Designing a Two-Helix Contact Surface Against a Bacterial Acyltransferase

The target is 1-acyl-sn-glycerol-3-phosphate acyltransferase from Actinomycetaceae, possibly one domain of it: MGLRKVLAQTVMHLSRWTFAPEFPLPDRCLVIGAPHTSNWDGFYMVMAMWAVERPVSFLVKKNLTDVPVIGSFVKAIGGIPVDREHPGHLVEHIISLAESKEHFVLVITPKGTRSLRPYWKSGFYRIAMEADLPIIPGFIDGAKRRYGWGEPMRLTGNRRNDMDKIRDFYSGLVGIRPENTSVPRLRHEDPED
The starting design is a minibinder of 93 residues: NVIEEMKAFNEFIRRQFRRVVEVFLERLARGELTEKDRRDFKVIFQFLVIMGVIKYEEMKAKDPGKAGELERLLEELVRELDEMYEEAVREAQ

In silico complex, binder last:
Amino acid sequence: MGLRKVLAQTVMHLSRWTFAPEFPLPDRCLVIGAPHTSNWDGFYMVMAMWAVERPVSFLVKKNLTDVPVIGSFVKAIGGIPVDREHPGHLVEHIISLAESKEHFVLVITPKGTRSLRPYWKSGFYRIAMEADLPIIPGFIDGAKRRYGWGEPMRLTGNRRNDMDKIRDFYSGLVGIRPENTSVPRLRHEDPED
Amino acid sequence: NVIEEMKAFNEFIRRQFRRVVEVFLERLARGELTEKDRRDFKVIFQFLVIMGVIKYEEMKAKDPGKAGELERLLEELVRELDEMYEEAVREAQ
Repeated sequence: MGLRKVLAQTVMHLSRWTFAPEFPLPDRCLVIGAPHTSNWDGFYMVMAMWAVERPVSFLVKKNLTDVPVIGSFVKAIGGIPVDREHPGHLVEHIISLAESKEHFVLVITPKGTRSLRPYWKSGFYRIAMEADLPIIPGFIDGAKRRYGWGEPMRLTGNRRNDMDKIRDFYSGLVGIRPENTSVPRLRHEDPED
Repeated sequence: NVIEEMKAFNEFIRRQFRRVVEVFLERLARGELTEKDRRDFKVIFQFLVIMGVIKYEEMKAKDPGKAGELERLLEELVRELDEMYEEAVREAQ
């Protein structure tokens, strides 16, 4: 048993939060981290992945990886540096990584911030569709102090229908900071005529 | 309130790392310490220090007038984690 798993199990035992994954993670998947309302969401996400001993990838700002010592640590725990000035290249890069690996777990927080926002960023949707990855709805339930993930979902390409299913899953869930919880919504969910 | 919250966080982090150190040294004593264990031990130490910094910044943002006392609490945590880490690494040489 790796030391990372030892830490994760100890944190879970001593914390007042229950780790409750509802389904095993597929070998290749995209995990949605929502609702994202505090820095503790990231901490519990890392603990969850270390507890099931899955290599995890997540996106970090490139300037964070440029800080000495911190940059190598961030990469060591699965951080992928991103340059926000070239967002199209990022999505293509992530799709290429997903296609080249048998085991690929990418965690994305589509809200992008811990504060209240009207729309989720759509990058996760494009990545899942183009890389043919199932979506895993990761959850933090602040009311019940539970975290984990739910049943895998396959996106159909119908954004409204797909987002309706995602909204149904997150219905009634609140983050660690309930005032910052928002409804999952893309800016453009309806197809053009 | 931020002082008490920072103190409680620091105690939680110390307890987590103390347990990891115990397992690390138990494996050393049994001759079962692997290279992966050594790399993970360093990553865990760094992770917990960074969590301390993140908590400090969060508490400072909530009550900037307490920044000096919060900084002392962070420095104490980092020093305690560093001492446990360096002692364990020395024993594992």

Enzymes of this family add a second fatty acyl chain to lysophosphatidic acid, making phosphatidic acid. The site lies largely on target helices and is mostly greasy. Leu3, Val6, Leu7, Val11 and Leu14 line one part of it, and Trp40, Phe43, Val46, Met47, Trp50 and Phe73 form another. Polar features are fewer: the side chains of Arg4, Thr10 and Asn39, the exposed backbone at Met1 and Val11, and Arg177 at the edge.

The binder met this surface with two helices. On helix 1, Phe9 lay against Trp40, Phe12 against Val11 and Leu14, and Val20 and Val23 against Leu3, Val6 and Leu7. On helix 2, Phe47 filled the aromatic region, Ile44 covered Leu3, Arg4 and Leu7, and Asp40 paired with Arg4. Each step below changed one or two binder residues in the template, the best design so far, and a variant replaced the template only if it ranked higher. Every structure and every gain, loss or tie described here is a computed estimate, not a laboratory measurement.

The first step made the swap Asp40→Tyr on helix 2. The variant is expected to be a much weaker binder, so the template stayed as it was. Asp40 had touched the target's Arg4 and formed a salt bridge with it. With Tyr40 the model could not settle on a reliable complex, so no new contacts can be read. A likely reason is that tyrosine, being neutral, cannot replace the negative charge that paired with Arg4.

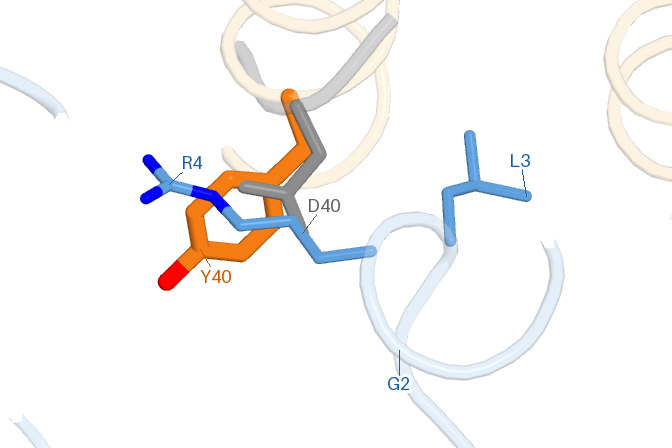
Asp40→Tyr on the binder, laid onto the earlier design's pose, with the old side chain in gray, the new one in orange and the target's Gly2, Leu3 and Arg4 in blue. Throughout, dashed lines are the polar contacts of just the one model drawn; only those that persist from model to model count as bonds in the text.

The next step combined Asp37→Leu and Glu58→Tyr, both on helix 2. Together they are expected to give a much weaker binder, and neither was kept. Asp37 had rested on the target's Leu3, while Glu58 had formed a salt bridge with Arg177. The variant's complex was again too uncertain to interpret. Both swaps removed a negative charge, and losing the one opposite Arg177 may have hurt, but the pair cannot be separated.

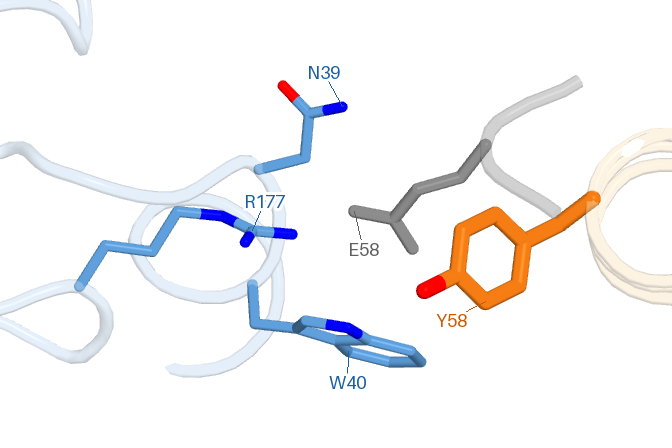
Glu58→Tyr on the binder, with the target's Asn39, Trp40 and Arg177.

Arg15→Ser on helix 1 was then paired with Asp40→Thr on helix 2. This variant, too, is expected to be a much weaker binder than the template, which was retained. Arg15 had lain against the target's Leu14, and Asp40 had its salt bridge with Arg4. No dependable arrangement was predicted for the new residues. Threonine is polar but uncharged, so the loss of charge at position 40 could again be part of the cause, though the shorter side chain at position 15 may have contributed.

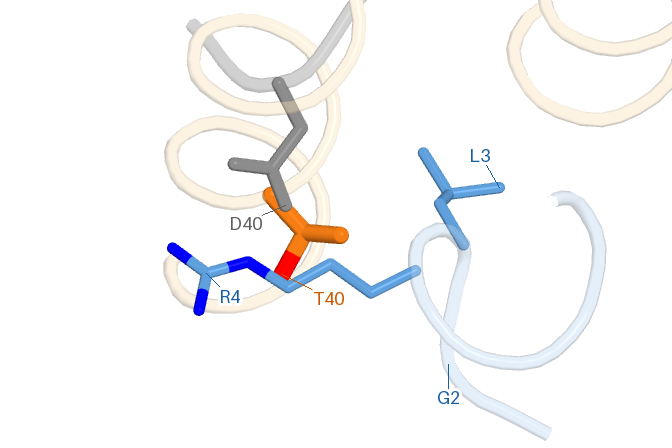
Asp40→Thr on the binder, with the target's Gly2, Leu3 and Arg4.

The following step joined Phe9→Ile on helix 1 to Lys36→Leu on helix 2. The result is expected to be a much weaker binder, and the template did not change. Phe9 had been stacked against the target's Trp40, and Ile9 held no lasting contact there. Position 36 only grazed Gly2, both before and after. Elsewhere, Gln16 lost its hydrogen bond to the backbone of Val11, and Glu58 lost its salt bridge with Arg177. The simplest inference is that isoleucine, smaller and not aromatic, was a poor partner for Trp40, although the companion swap leaves some doubt.

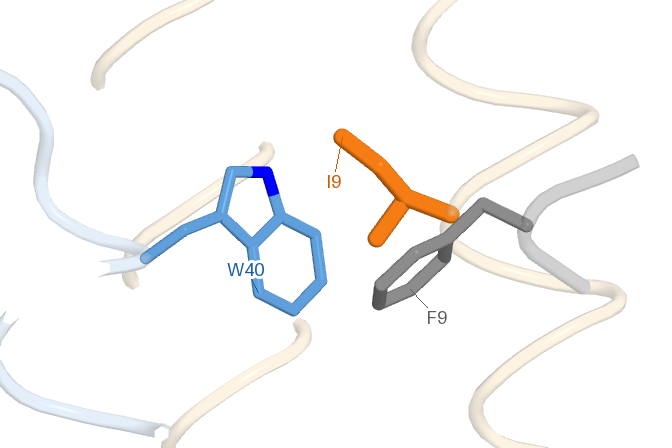
Phe9→Ile on the binder, with the target's Trp40.

Two phenylalanines were changed next: Phe9→Leu on helix 1 and Phe47→Leu on helix 2. The double variant is expected to be a weaker binder, and it was set aside. Leu9 still reached the target's Trp40. At position 47, phenylalanine had touched Phe43, Val46, Met47, Trp50 and Phe73, whereas leucine kept only Trp50 and Phe73. Leucine's smaller side chain probably covered less of this broad greasy region, but the effects of the two swaps were not isolated.

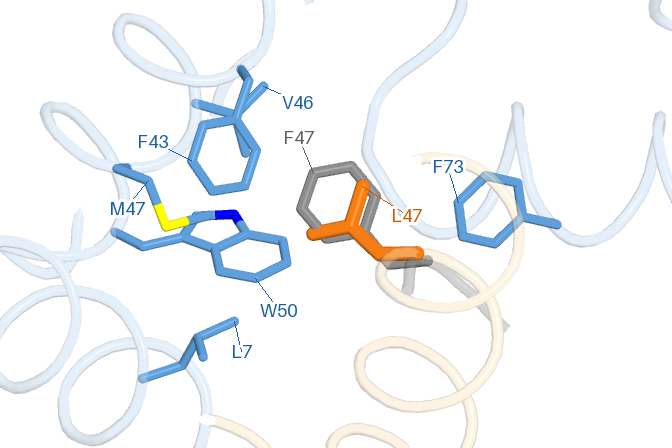
Phe47→Leu on the binder, with the target's Leu7, Phe43, Val46, Met47, Trp50 and Phe73.

Ile54→Thr and Lys62→Asn, both on helix 2, came next. This variant is expected to be a stronger binder, and both swaps were carried into the template. Ile54 had sat against the target's Asn39; Thr54 sat against Trp40 instead. Lys62 had been near Arg177, another positive charge, and Asn62 made no lasting contact. Relief of that repulsion is a reasonable explanation, but the share owed to each swap is unknown.

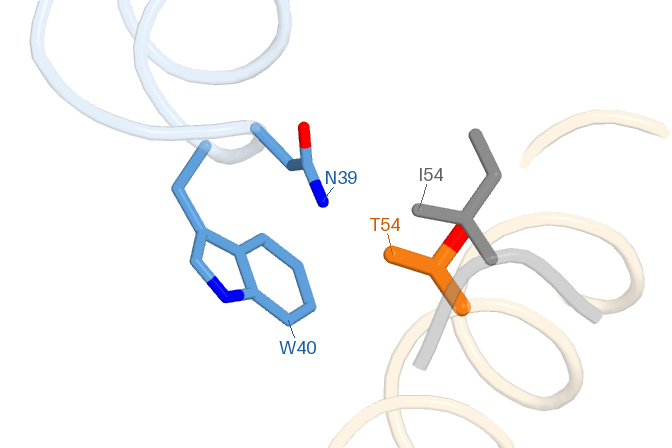
Ile54→Thr on the binder, with the target's Asn39 and Trp40.

Asp40→Tyr was tried again, now in the updated template. It is once more expected to make a much weaker binder, and Asp40 remained. The aspartate still touched Arg4 and held its salt bridge, while the tyrosine variant still gave no trustworthy complex. The changes at positions 54 and 62 had not made a neutral aromatic residue acceptable here, which fits the idea that the charge opposite Arg4 matters.

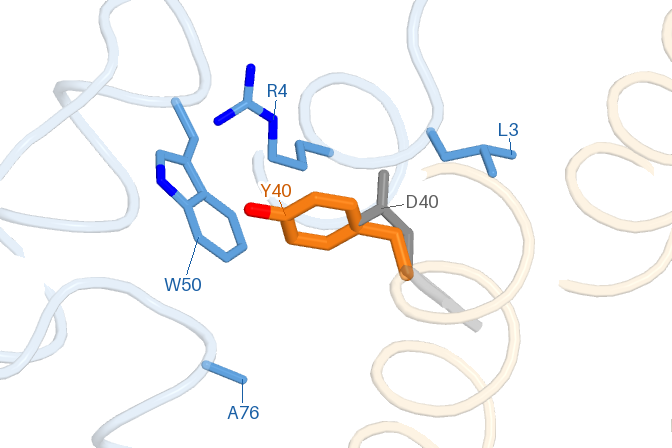
Asp40→Tyr on the binder in the updated template, with the target's Leu3, Arg4, Trp50 and Ala76.

On helix 1, the single swap Phe24→Asp followed. The variant is expected to be a much weaker binder, so Phe24 was kept. Both residues made only slight contact with the target's Leu3, and Arg15 and Val43 even gained contacts with Leu14 and Trp50. The contacts therefore do not account for so large a loss. A negative charge beside greasy Leu3 may be unfavorable, but that is only a partial suggestion.

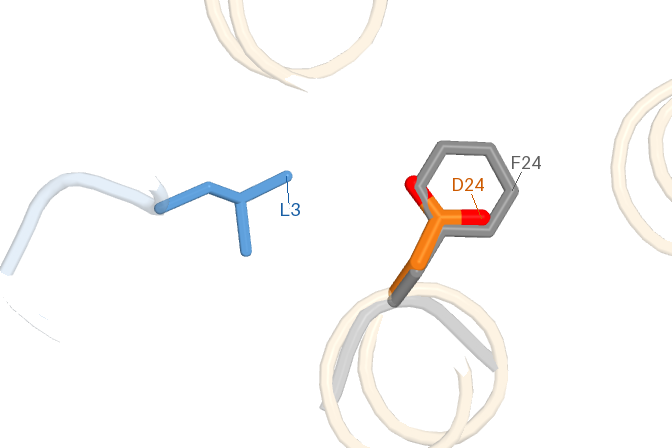
Phe24→Asp on the binder, with the target's Leu3.

Ile50→Arg, on helix 2, was also tested alone. This variant is expected to be a stronger binder and became the new template. Ile50 had touched the target's Phe73; Arg50 touched both Phe43 and Phe73. Nearby, Val43 gained contacts with Arg4 and Trp50, and Thr54 gained one with Phe43. Arginine's long side chain and positive charge can both suit aromatic surroundings, which may explain the gain.

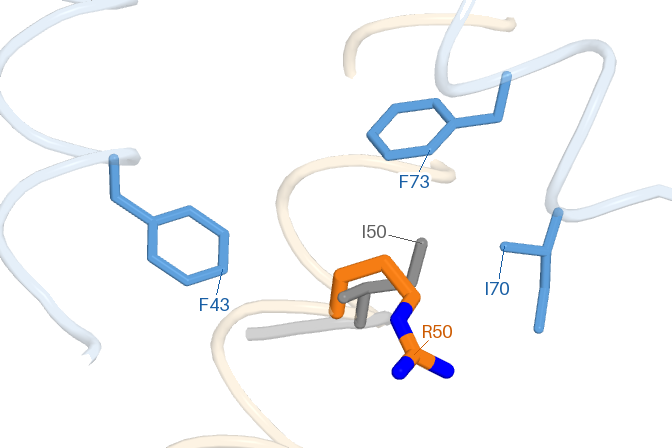
Ile50→Arg on the binder, with the target's Phe43, Ile70 and Phe73.

The same position was changed again in Arg50→Asn, together with Phe41→Gln, also on helix 2. The pair is expected to make a weaker binder, and the template kept Arg50 and Phe41. Asn50 still touched the target's Phe43 and Phe73, and position 41 merely brushed Leu3 in either form. Arg19 lost its contact with Thr10. Asparagine is shorter and uncharged, so it may have served the aromatic pair less well, but the contacts do not settle which swap did the harm.

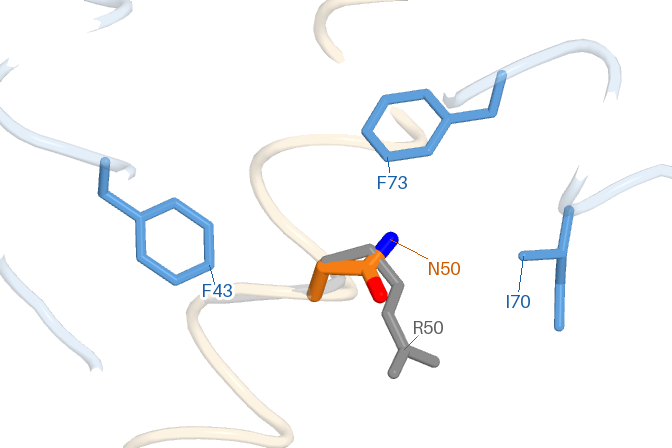
Arg50→Asn on the binder, with the target's Phe43, Ile70 and Phe73.

Arg27→Met on helix 1 was then combined with Met51→Phe on helix 2. The outcome is expected to be a much weaker binder, and neither swap was retained. Arg27's side chain had hydrogen-bonded to the backbone of the target's Met1; Met27 lay against Leu3 instead. Phe51 kept the contacts with Trp40 and Phe43 and added Asn39, yet Arg50 lost Phe43 and Val43 lost Trp50. Methionine cannot supply the polar link to Met1, and the bulkier Phe51 may have disturbed its neighbors. Either change could be responsible.

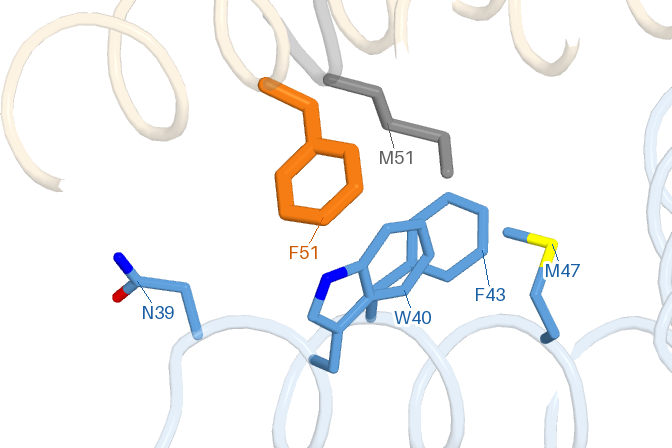
Met51→Phe on the binder, with the target's Asn39, Trp40, Phe43 and Met47.

Gln16→Thr and Arg19→Asn, both on helix 1, were introduced together. The variant is expected to be a stronger binder and became the template. Gln16 had touched the target's Thr10 and Val11 and hydrogen-bonded to Val11's backbone; Thr16 touched only Thr10. Arg19 had simply rested on Thr10, whereas Asn19 also formed a hydrogen bond with it. Small polar side chains seem to suit polar Thr10, and the new bond may have made up for the lost one, though the two swaps were not tested apart.

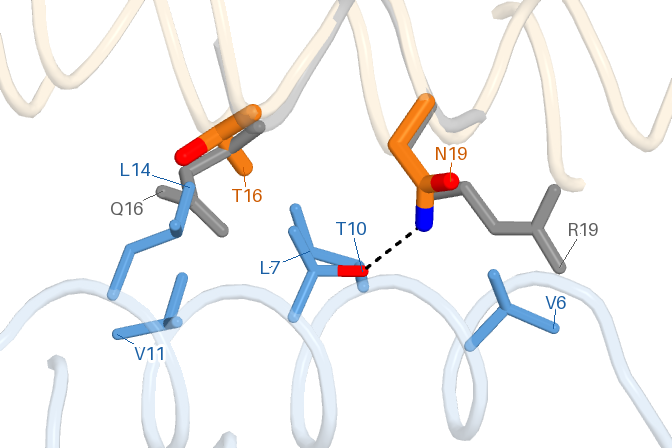
Gln16→Thr and Arg19→Asn on the binder, with the target's Val6, Leu7, Thr10, Val11 and Leu14.

Phe12→Gln on helix 1 was tested with Leu48→Tyr on helix 2. This combination is expected to be a much weaker binder, and the template was unchanged. Phe12 had covered the target's Val11, Leu14 and Ser15, while Gln12 lost Val11 and only skimmed the other two. Position 48 met Leu7 with either residue. Replacing a greasy aromatic ring with a polar chain is the likelier problem, but Leu48→Tyr cannot be cleared.

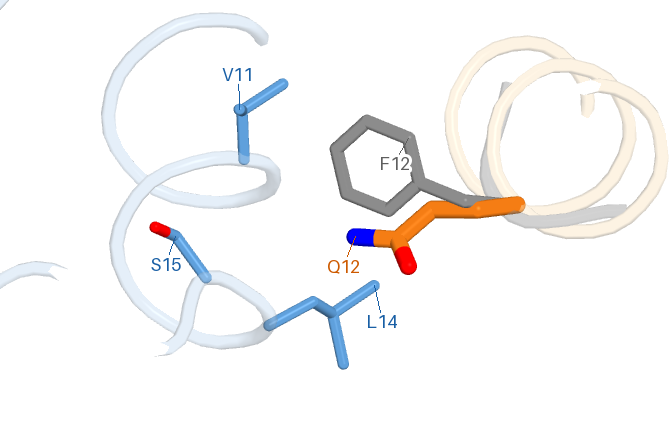
Phe12→Gln on the binder, with the target's Val11, Leu14 and Ser15.

The conservative swap Arg27→Lys, on helix 1, was made alone. It is expected to leave binding about the same, so the template kept arginine. Lys27 preserved the hydrogen bond to the backbone of the target's Met1. Val43 lost its contact with Arg4, and the binder's Lys36 came near that same positive charge, but these shifts brought no clear net change. Both residues are long and positively charged, which probably explains why one could stand in for the other.

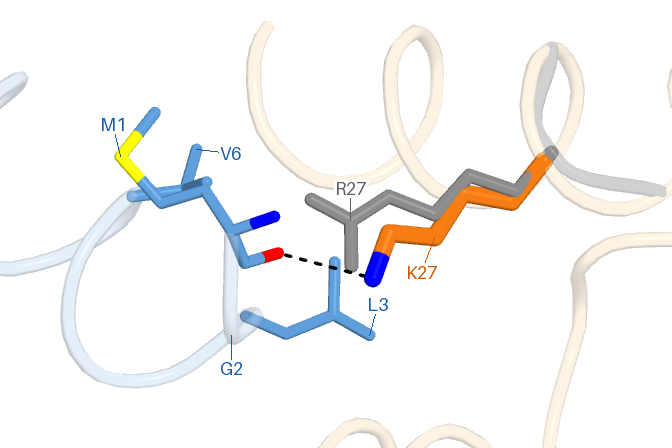
Arg27→Lys on the binder, with the target's Met1, Gly2, Leu3 and Val6.

Arg27→Lys appeared once more, this time with Glu58→Leu on helix 2. The pair is expected to be a weaker binder, and it was not adopted. Lys27 again held the backbone of Met1. In the template, Glu58 had hydrogen-bonded to the target's Trp40, while Leu58 hardly met that residue. Because Arg27→Lys alone was neutral, the loss points to Glu58→Leu, probably because leucine cannot form the hydrogen bond.

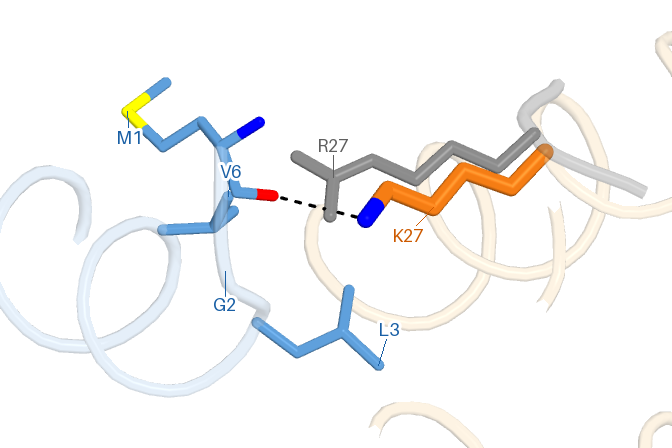
Arg27→Lys on the binder, as made alongside Glu58→Leu, with the target's Met1, Gly2, Leu3 and Val6.

No further steps followed, so the best design overall was the template carrying Gln16→Thr, Arg19→Asn, Ile50→Arg, Ile54→Thr and Lys62→Asn. It is expected to be a much stronger binder than the starting design, and its modelled interface is confident.

The final design: NVIEEMKAFNEFIRRTFRNVVEVFLERLARGELTEKDRRDFKVIFQFLVRMGVTKYEEMKANDPGKAGELERLLEELVRELDEMYEEAVREAQ

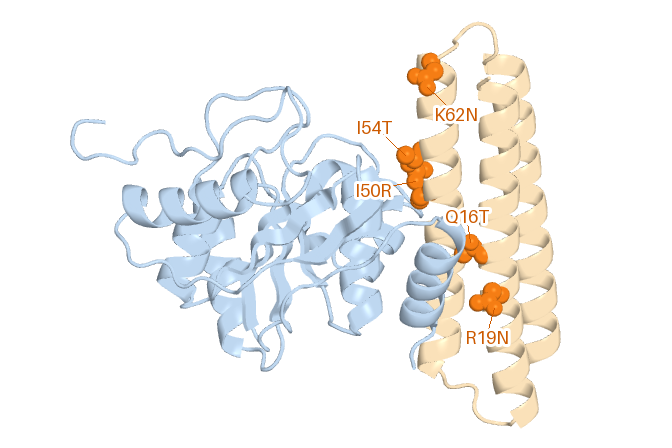
The whole final complex, with the target in pale blue, the binder in pale orange and the side chains that differ from the start shown as orange spheres.

Taken together, the predictions favor a binder that covers the target's greasy surface and answers its few polar features precisely. On helix 1, they favor phenylalanine at positions 9 and 12, facing Trp40 and the Val11–Leu14 region; the replacements there lost ground, though always alongside another swap. Threonine at 16 and asparagine at 19 suit Thr10 as a pair. Position 27 wants a long, positively charged side chain to reach Met1's backbone, and arginine and lysine served about equally. Val20 and Val23 cover Leu3, Val6 and Leu7, but were never varied.

On helix 2, Asp40 opposite Arg4 is the clearest requirement: tyrosine failed there twice on its own, and threonine failed in a pair. Phe47 appears to need its full aromatic bulk. Arginine was better than isoleucine at 50, beside Phe43 and Phe73, while the case against asparagine is less certain. Glutamate is favored at 58, where leucine seems to be a poor substitute. Threonine at 54 and asparagine at 62 were favorable together. The predictions advise against giving up the negative charge near Arg4, placing positive charge near Arg177, putting polar groups in place of the large greasy side chains, and introducing a charge at Phe24, even though that residue has little direct contact with the target.